# Minibinder mutations at the interface with a Paenibacillus Nudix hydrolase domain-containing protein

The target is a Nudix hydrolase domain-containing protein from Paenibacillus.

Target sequence: MIVTLHESGWPEPGMGLKYVVIVMKQGEDWILVRHRERSTWEFAGGHIEAGESPDEAAARELYEETGVEAYKLYPLGVYSVRSEEVPASYGMLYFAAVDKFGPLPPYEMEEIRRFREIPEAVTYPGIYPTLIARVTEYTKQLS

Starting minibinder sequence: SAKAEAMEAVVEKALKEGKIKDPDELRQRFSRKMDDNLLIRLANGPGPDKGLTPAEREARLIQEVVAQIEKELAQ

In silico complex, binder last:
Amino acid sequence: MIVTLHESGWPEPGMGLKYVVIVMKQGEDWILVRHRERSTWEFAGGHIEAGESPDEAAARELYEETGVEAYKLYPLGVYSVRSEEVPASYGMLYFAAVDKFGPLPPYEMEEIRRFREIPEAVTYPGIYPTLIARVTEYTKQLS
Amino acid sequence: SAKAEAMEAVVEKALKEGKIKDPDELRQRFSRKMDDNLLIRLANGPGPDKGLTPAEREARLIQEVVAQIEKELAQ
């Protein structure tokens, strides 16, 4: 399995983005959610719906999965996941600096939690290190 | 394909049992679950799929997605 960051934001012609992933932080804490049917933690995200821009999908997924009320959202570029047997699929990576949460909406997520360090039990352990490294690099440049 | 055949079988069964009214919604749900479960398997490594052929891995993925959908529809 290969995870690639396309930081220049130059997707190939004909590239269709399938999903968004939003790495949320509040101060130095990582914000992750847990699906009610899973025991693992994940960043907010999901599929881009028909007629929806990536920015619209990111805002929708953030609300649906975390109940966030105030934040700043920063697109960090396209990433892809592929293997020898599985063609590349493409997503848009975002960083969100969270100011305020509301109540967790009654959708798929059971719990939202703050972590000083990324928990060991994550839903996508082979994908997340690449995304976390990009966000860490980006947030250092902001400081 | 095996995925398309399984999807249509789930949709047909759900319609016959009166559990859905929108078959296109269920087709989309099936496709999204296939994507999600595939990414989870890729991100976690082969695990119980070690030593399976690509076709056998796909068949197990399909069975898992069908089971997830049928559980949701039974509620």

All structures and binding changes described here are computed predictions, not measurements.

## Binder Arg57 and helix 2

For R57Q, the predicted call is worse binding than the starting design. Arg57, on the binder's helix 3, forms a salt bridge with Glu85 in a target loop. The shorter, neutral glutamine hardly reaches that glutamate, and losing the arginine's contact probably accounts for the decline. The starting design remains the template, on which the next candidate is built.

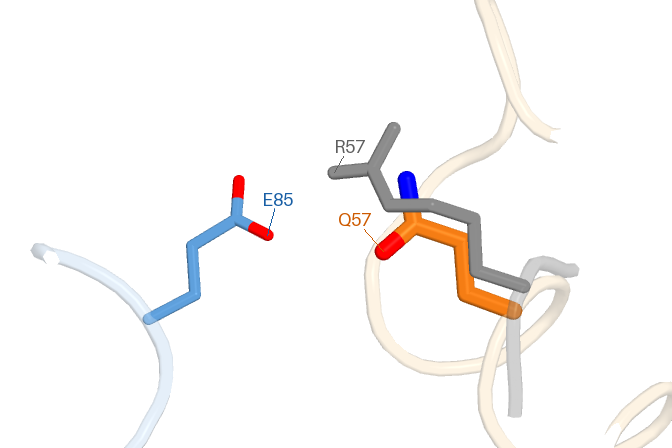
R57Q beside target Glu85, with the old side chain in gray, the new one in orange and target residues in blue. Dashes in these pictures mark polar contacts in a single prediction; the text counts only contacts that most of the models share.

For the R32N+A43D+Q75R variant, the interface with the target is predicted to bind better. On helix 2, Asn32 still rests against target His47 but lacks the arginine's salt bridge to Glu49. Ala43 touched target Tyr124 and Ile127 and made a backbone hydrogen bond with Gly126. Asp43 also reaches Met1 and hydrogen-bonds to the backbone of both Gly126 and Ile127, a fitting role for a carboxylate facing loop amides.

At the binder's C-terminus, where Gln75 had no stable contact, Arg75 pairs with target Glu37, although it also lies near the like-charged Arg36. Elsewhere, binder Asp35 loses its hydrogen bond to target His47. No single mutation can be credited, and all three enter the template.

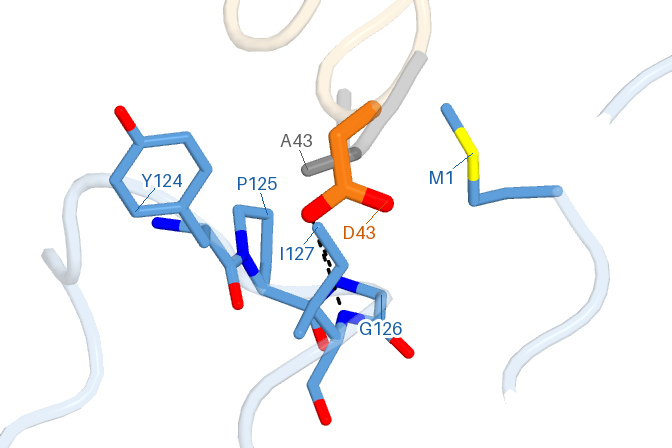
A43D with target Met1 and the stretch from Tyr124 to Ile127.

R57K is predicted to leave the design a much weaker binder. Lysine keeps the salt bridge to target Glu85, and the only contact lost is between binder Leu39 and target Met1, so the contacts do not explain so large a drop. Together with R57Q, this suggests that the position needs arginine's reach or its broad guanidinium group as well as its charge. Arg57 stays.

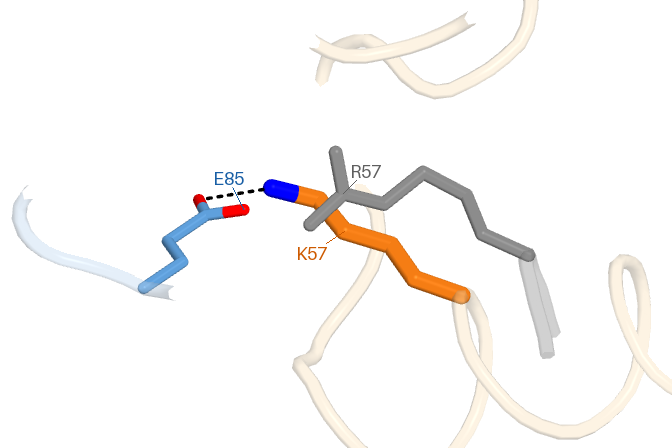
R57K beside target Glu85.

The computed outcome of L42N is a greatly destabilized complex. In the template, Leu42 of helix 2 lies against target Glu85 and Val86, whereas the variant has no reliably predicted binding mode. A short, polar amide is probably a poor substitute for leucine's fit against the valine. The mutation is dropped.

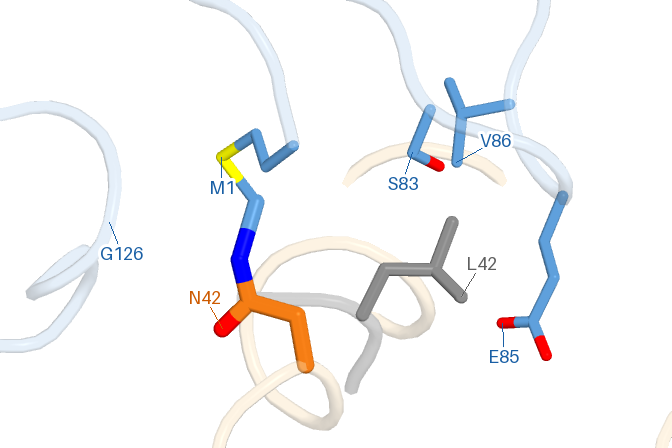
L42N with target Met1, Ser83, Glu85, Val86 and Gly126.

## The binder's C-terminal region and helix 2 contacts

Taken together, K50A+E72D appear to favor binding in the prediction. Binder position 50, in a loop, makes no lasting target contact with either side chain. On helix 3, Glu72 sat near the like-charged target Glu108. The shorter Asp72 forms a salt bridge with target Arg36, though it is close to both Glu37 and Glu108.

The neighboring contacts rearrange: binder Lys33 and Gln68 engage target Glu37, while Lys71 and Arg75 lose their salt bridges to it. The new pairing with Arg36 may help, but an indirect effect of K50A cannot be excluded. Both mutations are carried forward.

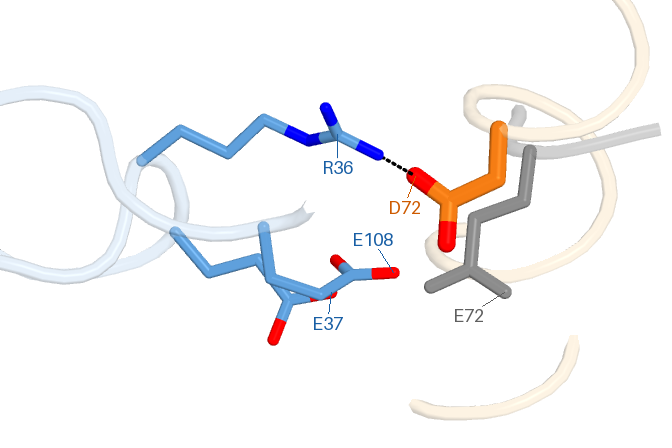
E72D among target Arg36, Glu37 and Glu108.

For L42Q+R75P, the predicted call is far worse binding. Gln42 keeps the leucine's contact with target Val86, touches Glu85 and adds hydrogen bonds to Ser83 and Glu85. Pro75 gives up the arginine's contact with target Arg36. The new hydrogen bonds may not repay the cost of burying a polar group, which would agree with L42N, but the proline could also be responsible. The template is unchanged.

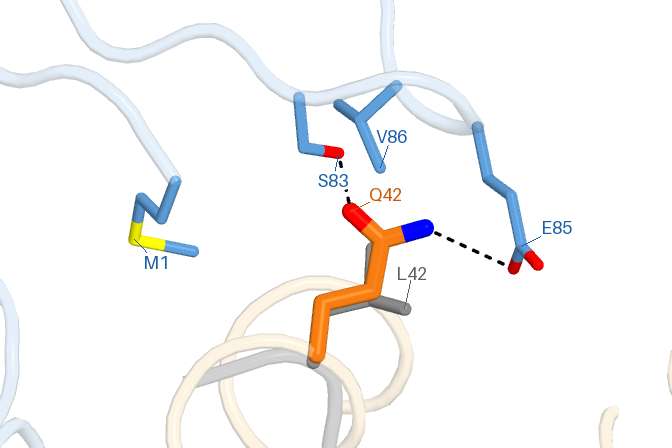
L42Q with target Met1, Ser83, Glu85 and Val86.

For the D36Y+D72Y+R75T variant, the interface is expected to bind far worse, and no dependable placement on the target emerges. In the template, binder Asp36 on helix 2 only grazes target His47 and Tyr124, and a tyrosine ring may not fit there. The other two mutations remove the side chains that meet target Arg36, including the salt-bridging Asp72. Their effects cannot be separated, and none is kept.

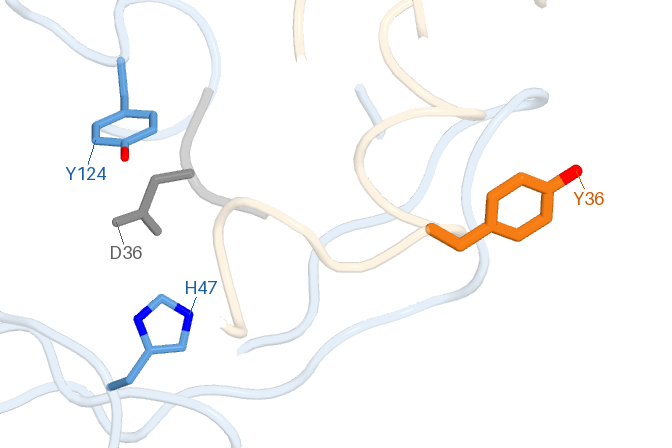
D36Y near target His47 and Tyr124, with the variant laid onto the template's pose.

D43I+R57Y leave the design a much weaker binder by prediction, with its position on the target uncertain. Isoleucine has no side-chain oxygen to take over binder Asp43's hydrogen bonding to the backbone of target Gly126 and Ile127. Tyrosine cannot reproduce binder Arg57's salt bridge to target Glu85. Either loss could be enough, and both mutations are discarded.

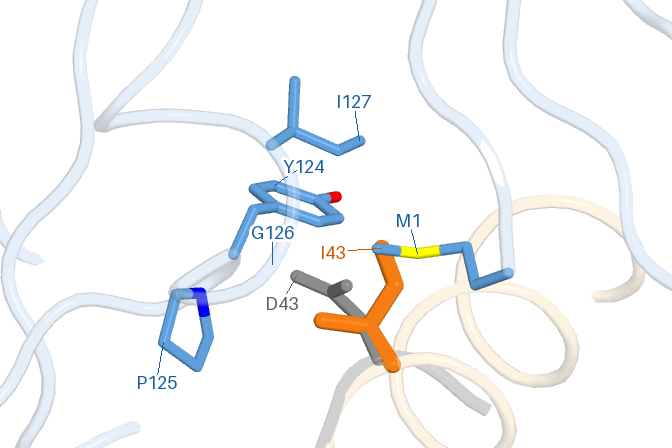
D43I with target Met1 and the stretch from Tyr124 to Ile127.

## Helix 3 at target Glu37

The modelled outcome of Q68D is a less stable complex. Binder Gln68 lies against target Glu37, and aspartate puts a negative charge next to that carboxylate. Two salt bridges also disappear, from binder Lys33 to target Glu37 and from binder Asp72 to target Arg36. Repulsion plausibly unsettles this cluster of charges, so Gln68 is retained.

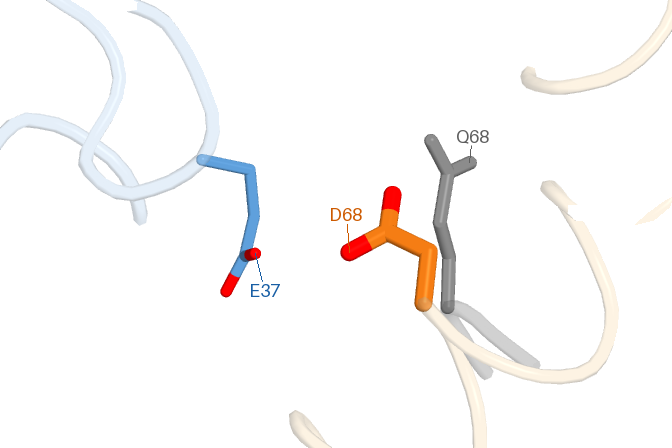
Q68D beside target Glu37.

Taken on its own, K71R appears to favor predicted binding. Binder Lys71 has no persistent contact in the template, whereas Arg71 forms a salt bridge with target Glu37. Binder Lys33 switches from Glu37 to target Glu108, and binder Leu42 regains its contact with target Glu85. Arginine's reach probably allows both acidic residues to have a partner, even though binder Glu64 now lies near Glu37. K71R joins the template.

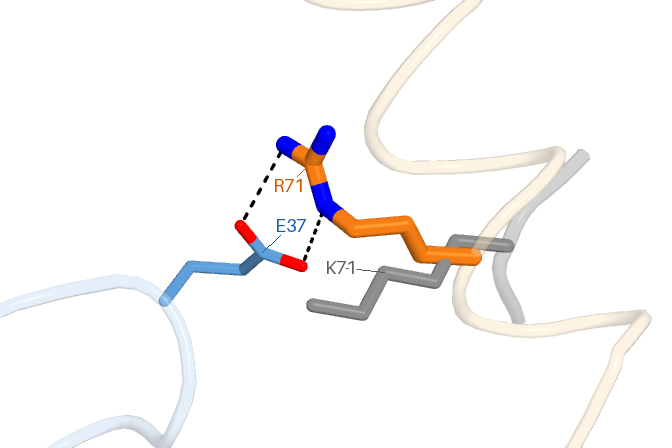
K71R beside target Glu37.

## Helix 2 and its helix 3 neighbors

For L38P, the predicted call is far worse binding, with no trustworthy arrangement of the complex. Binder Leu38 makes a hydrophobic contact with target Val86. Proline removes most of that side chain and, lacking a backbone amide hydrogen, may also distort helix 2. Leu38 stays.

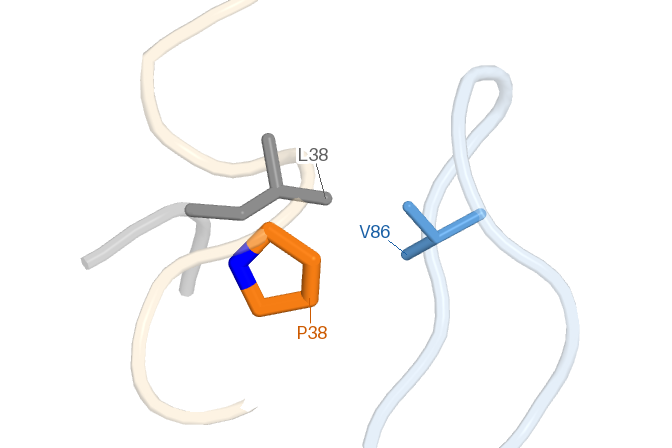
L38P near target Val86, with the variant laid onto the template's pose.

For the Q68W+R71N+R75D variant, the interface is computed to bind far worse. Trp68 touches target Glu37, as the glutamine did, and adds a hydrogen bond to it. Asn71 loses the salt bridge to Glu37, and Asp75 no longer contacts target Arg36. Binder Lys33 returns from target Glu108 to Glu37, coming close to the like-charged target Arg38. Given the K71R result, losing Arg71 probably contributes, although it is not isolated here. The candidate is set aside.

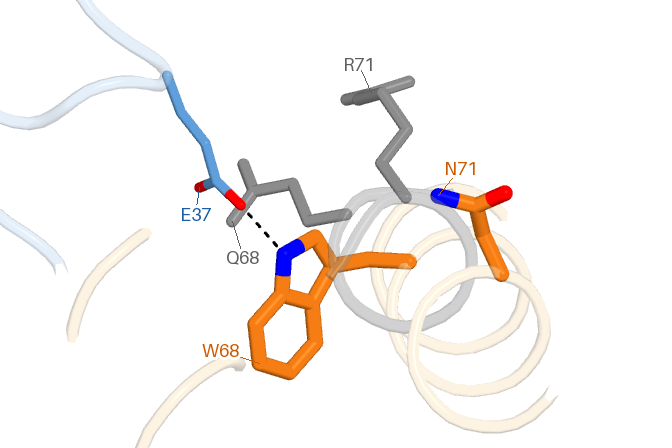
Q68W and R71N around target Glu37.

K33R+L38F+D43N are predicted to leave the design a much weaker binder. The main contacts of all three positions survive: Arg33 pairs with target Glu108, Phe38 touches Val86, and Asn43 hydrogen-bonds to the backbone of Gly126 and Ile127. However, binder Leu42 shifts from target Glu85 and Val86 to Met1 and Ser83. The larger ring at position 38 may displace it, or the neutral Asn43 may make weaker hydrogen bonds, but the contacts do not settle the cause. None of the three is adopted.

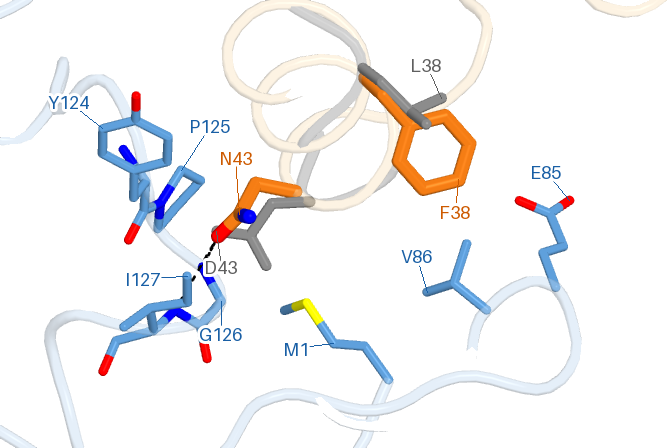
D43N and L38F with target Met1, Glu85, Val86 and the stretch from Tyr124 to Ile127.

The predicted outcome of N32Q+D43Y is a severely destabilized complex whose geometry is unresolved. Gln32 lengthens the side chain that rests on target His47. Tyr43 puts a bulky ring where the compact aspartate meets the backbone of target Gly126 and Ile127. Every candidate that replaces Asp43 fares much worse, which suggests that it matters, though each also carries other mutations. The template stands.

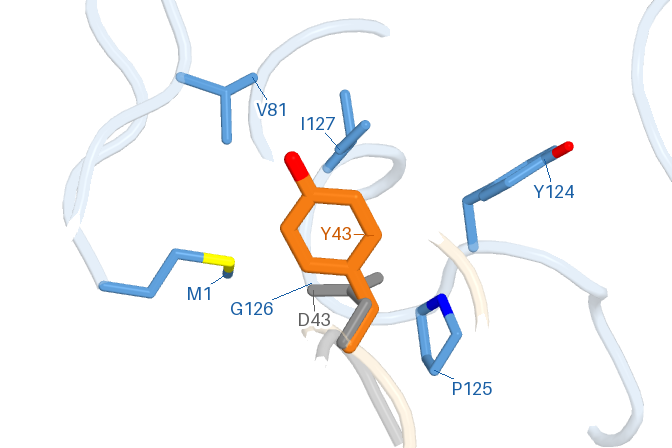
D43Y with target Met1, Val81 and the stretch from Tyr124 to Ile127.

Taken on its own, D36M appears to disfavor binding strongly in the prediction, which finds no convincing fit to the target. Binder Asp36 has only marginal contact with target His47 and Tyr124, so lost contacts explain little. Both methionine and the earlier tyrosine are larger and uncharged, suggesting that small size or negative charge matters here. Asp36 is kept.

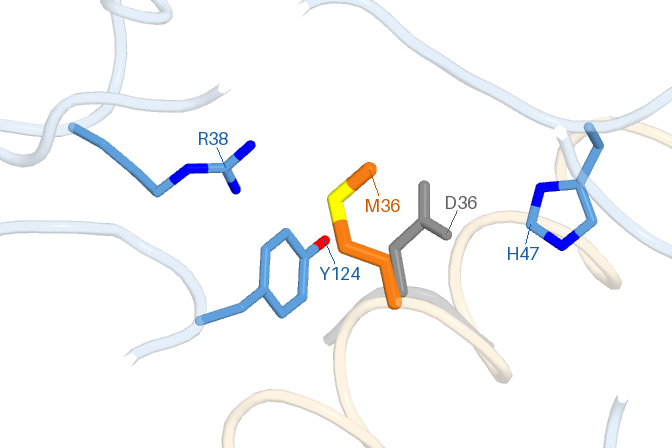
D36M with target Arg38, His47 and Tyr124.

For N32K+L42F, the predicted call is far worse binding, again without a well-defined complex. Lys32 places a long, charged side chain where asparagine meets target His47. Phe42 remains hydrophobic, but its rigid ring may not fit where leucine meets target Glu85 and Val86. Either could be at fault, and neither is carried forward.

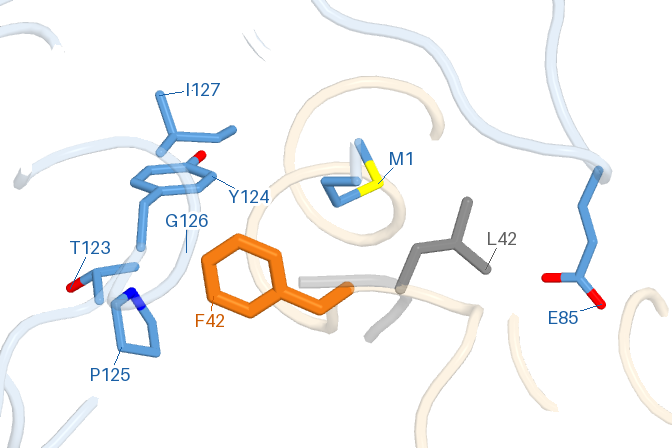
L42F with target Met1, Glu85 and the stretch from Thr123 to Ile127, with the variant laid onto the template's pose.

## What the predictions favor at this interface

The best design is the template carrying R32N+A43D+K50A+K71R+E72D+Q75R. It is predicted to bind far better than the starting design, and its modelled interface is a confident one.

Final minibinder sequence: SAKAEAMEAVVEKALKEGKIKDPDELRQRFSNKMDDNLLIRLDNGPGPDAGLTPAEREARLIQEVVAQIERDLAR

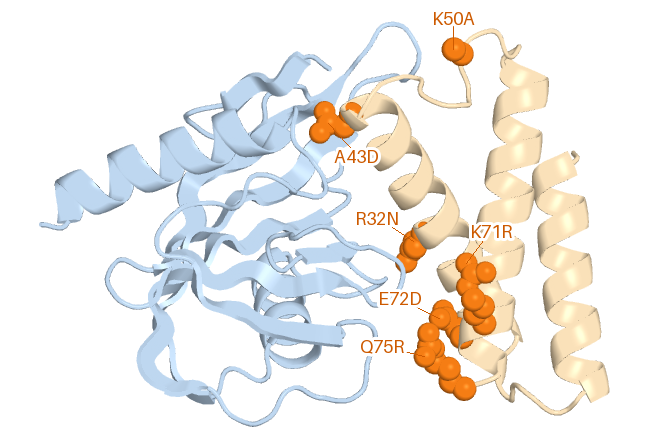
The final complex, with the target in pale blue, the binder in pale orange and the side chains that differ from the start as orange spheres.

The predictions favor a closely fitting helix 2. Binder Leu38 and Leu42 cover target Val86, while Leu39 and Ile40, which were never varied, lie against target Tyr124. Aspartate is the preferred residue at position 43, where it hydrogen-bonds to the backbone of target Gly126 and Ile127, although its contribution is never isolated. Binder Asn44 adds a hydrogen bond to the backbone of target Thr123, and Asn32 rests on target His47.

Around this core, the predictions favor specific charge pairs. Single mutations support arginine over lysine at binder position 57, facing target Glu85, and at position 71, facing target Glu37. Binder Lys33, Asp35 and Asp72 pair with target Glu108, Lys18 and Arg36, respectively.

The clearest changes to avoid are glutamine or lysine at binder position 57, asparagine at 42, proline at 38, methionine at 36 and aspartate at 68, beside target Glu37. Aromatic residues at 36, 38, 42 and 43, and glutamine at 42, also accompany large predicted losses, but only in combination with other mutations. An added hydrogen bond or a preserved salt bridge does not by itself ensure better predicted binding to this target.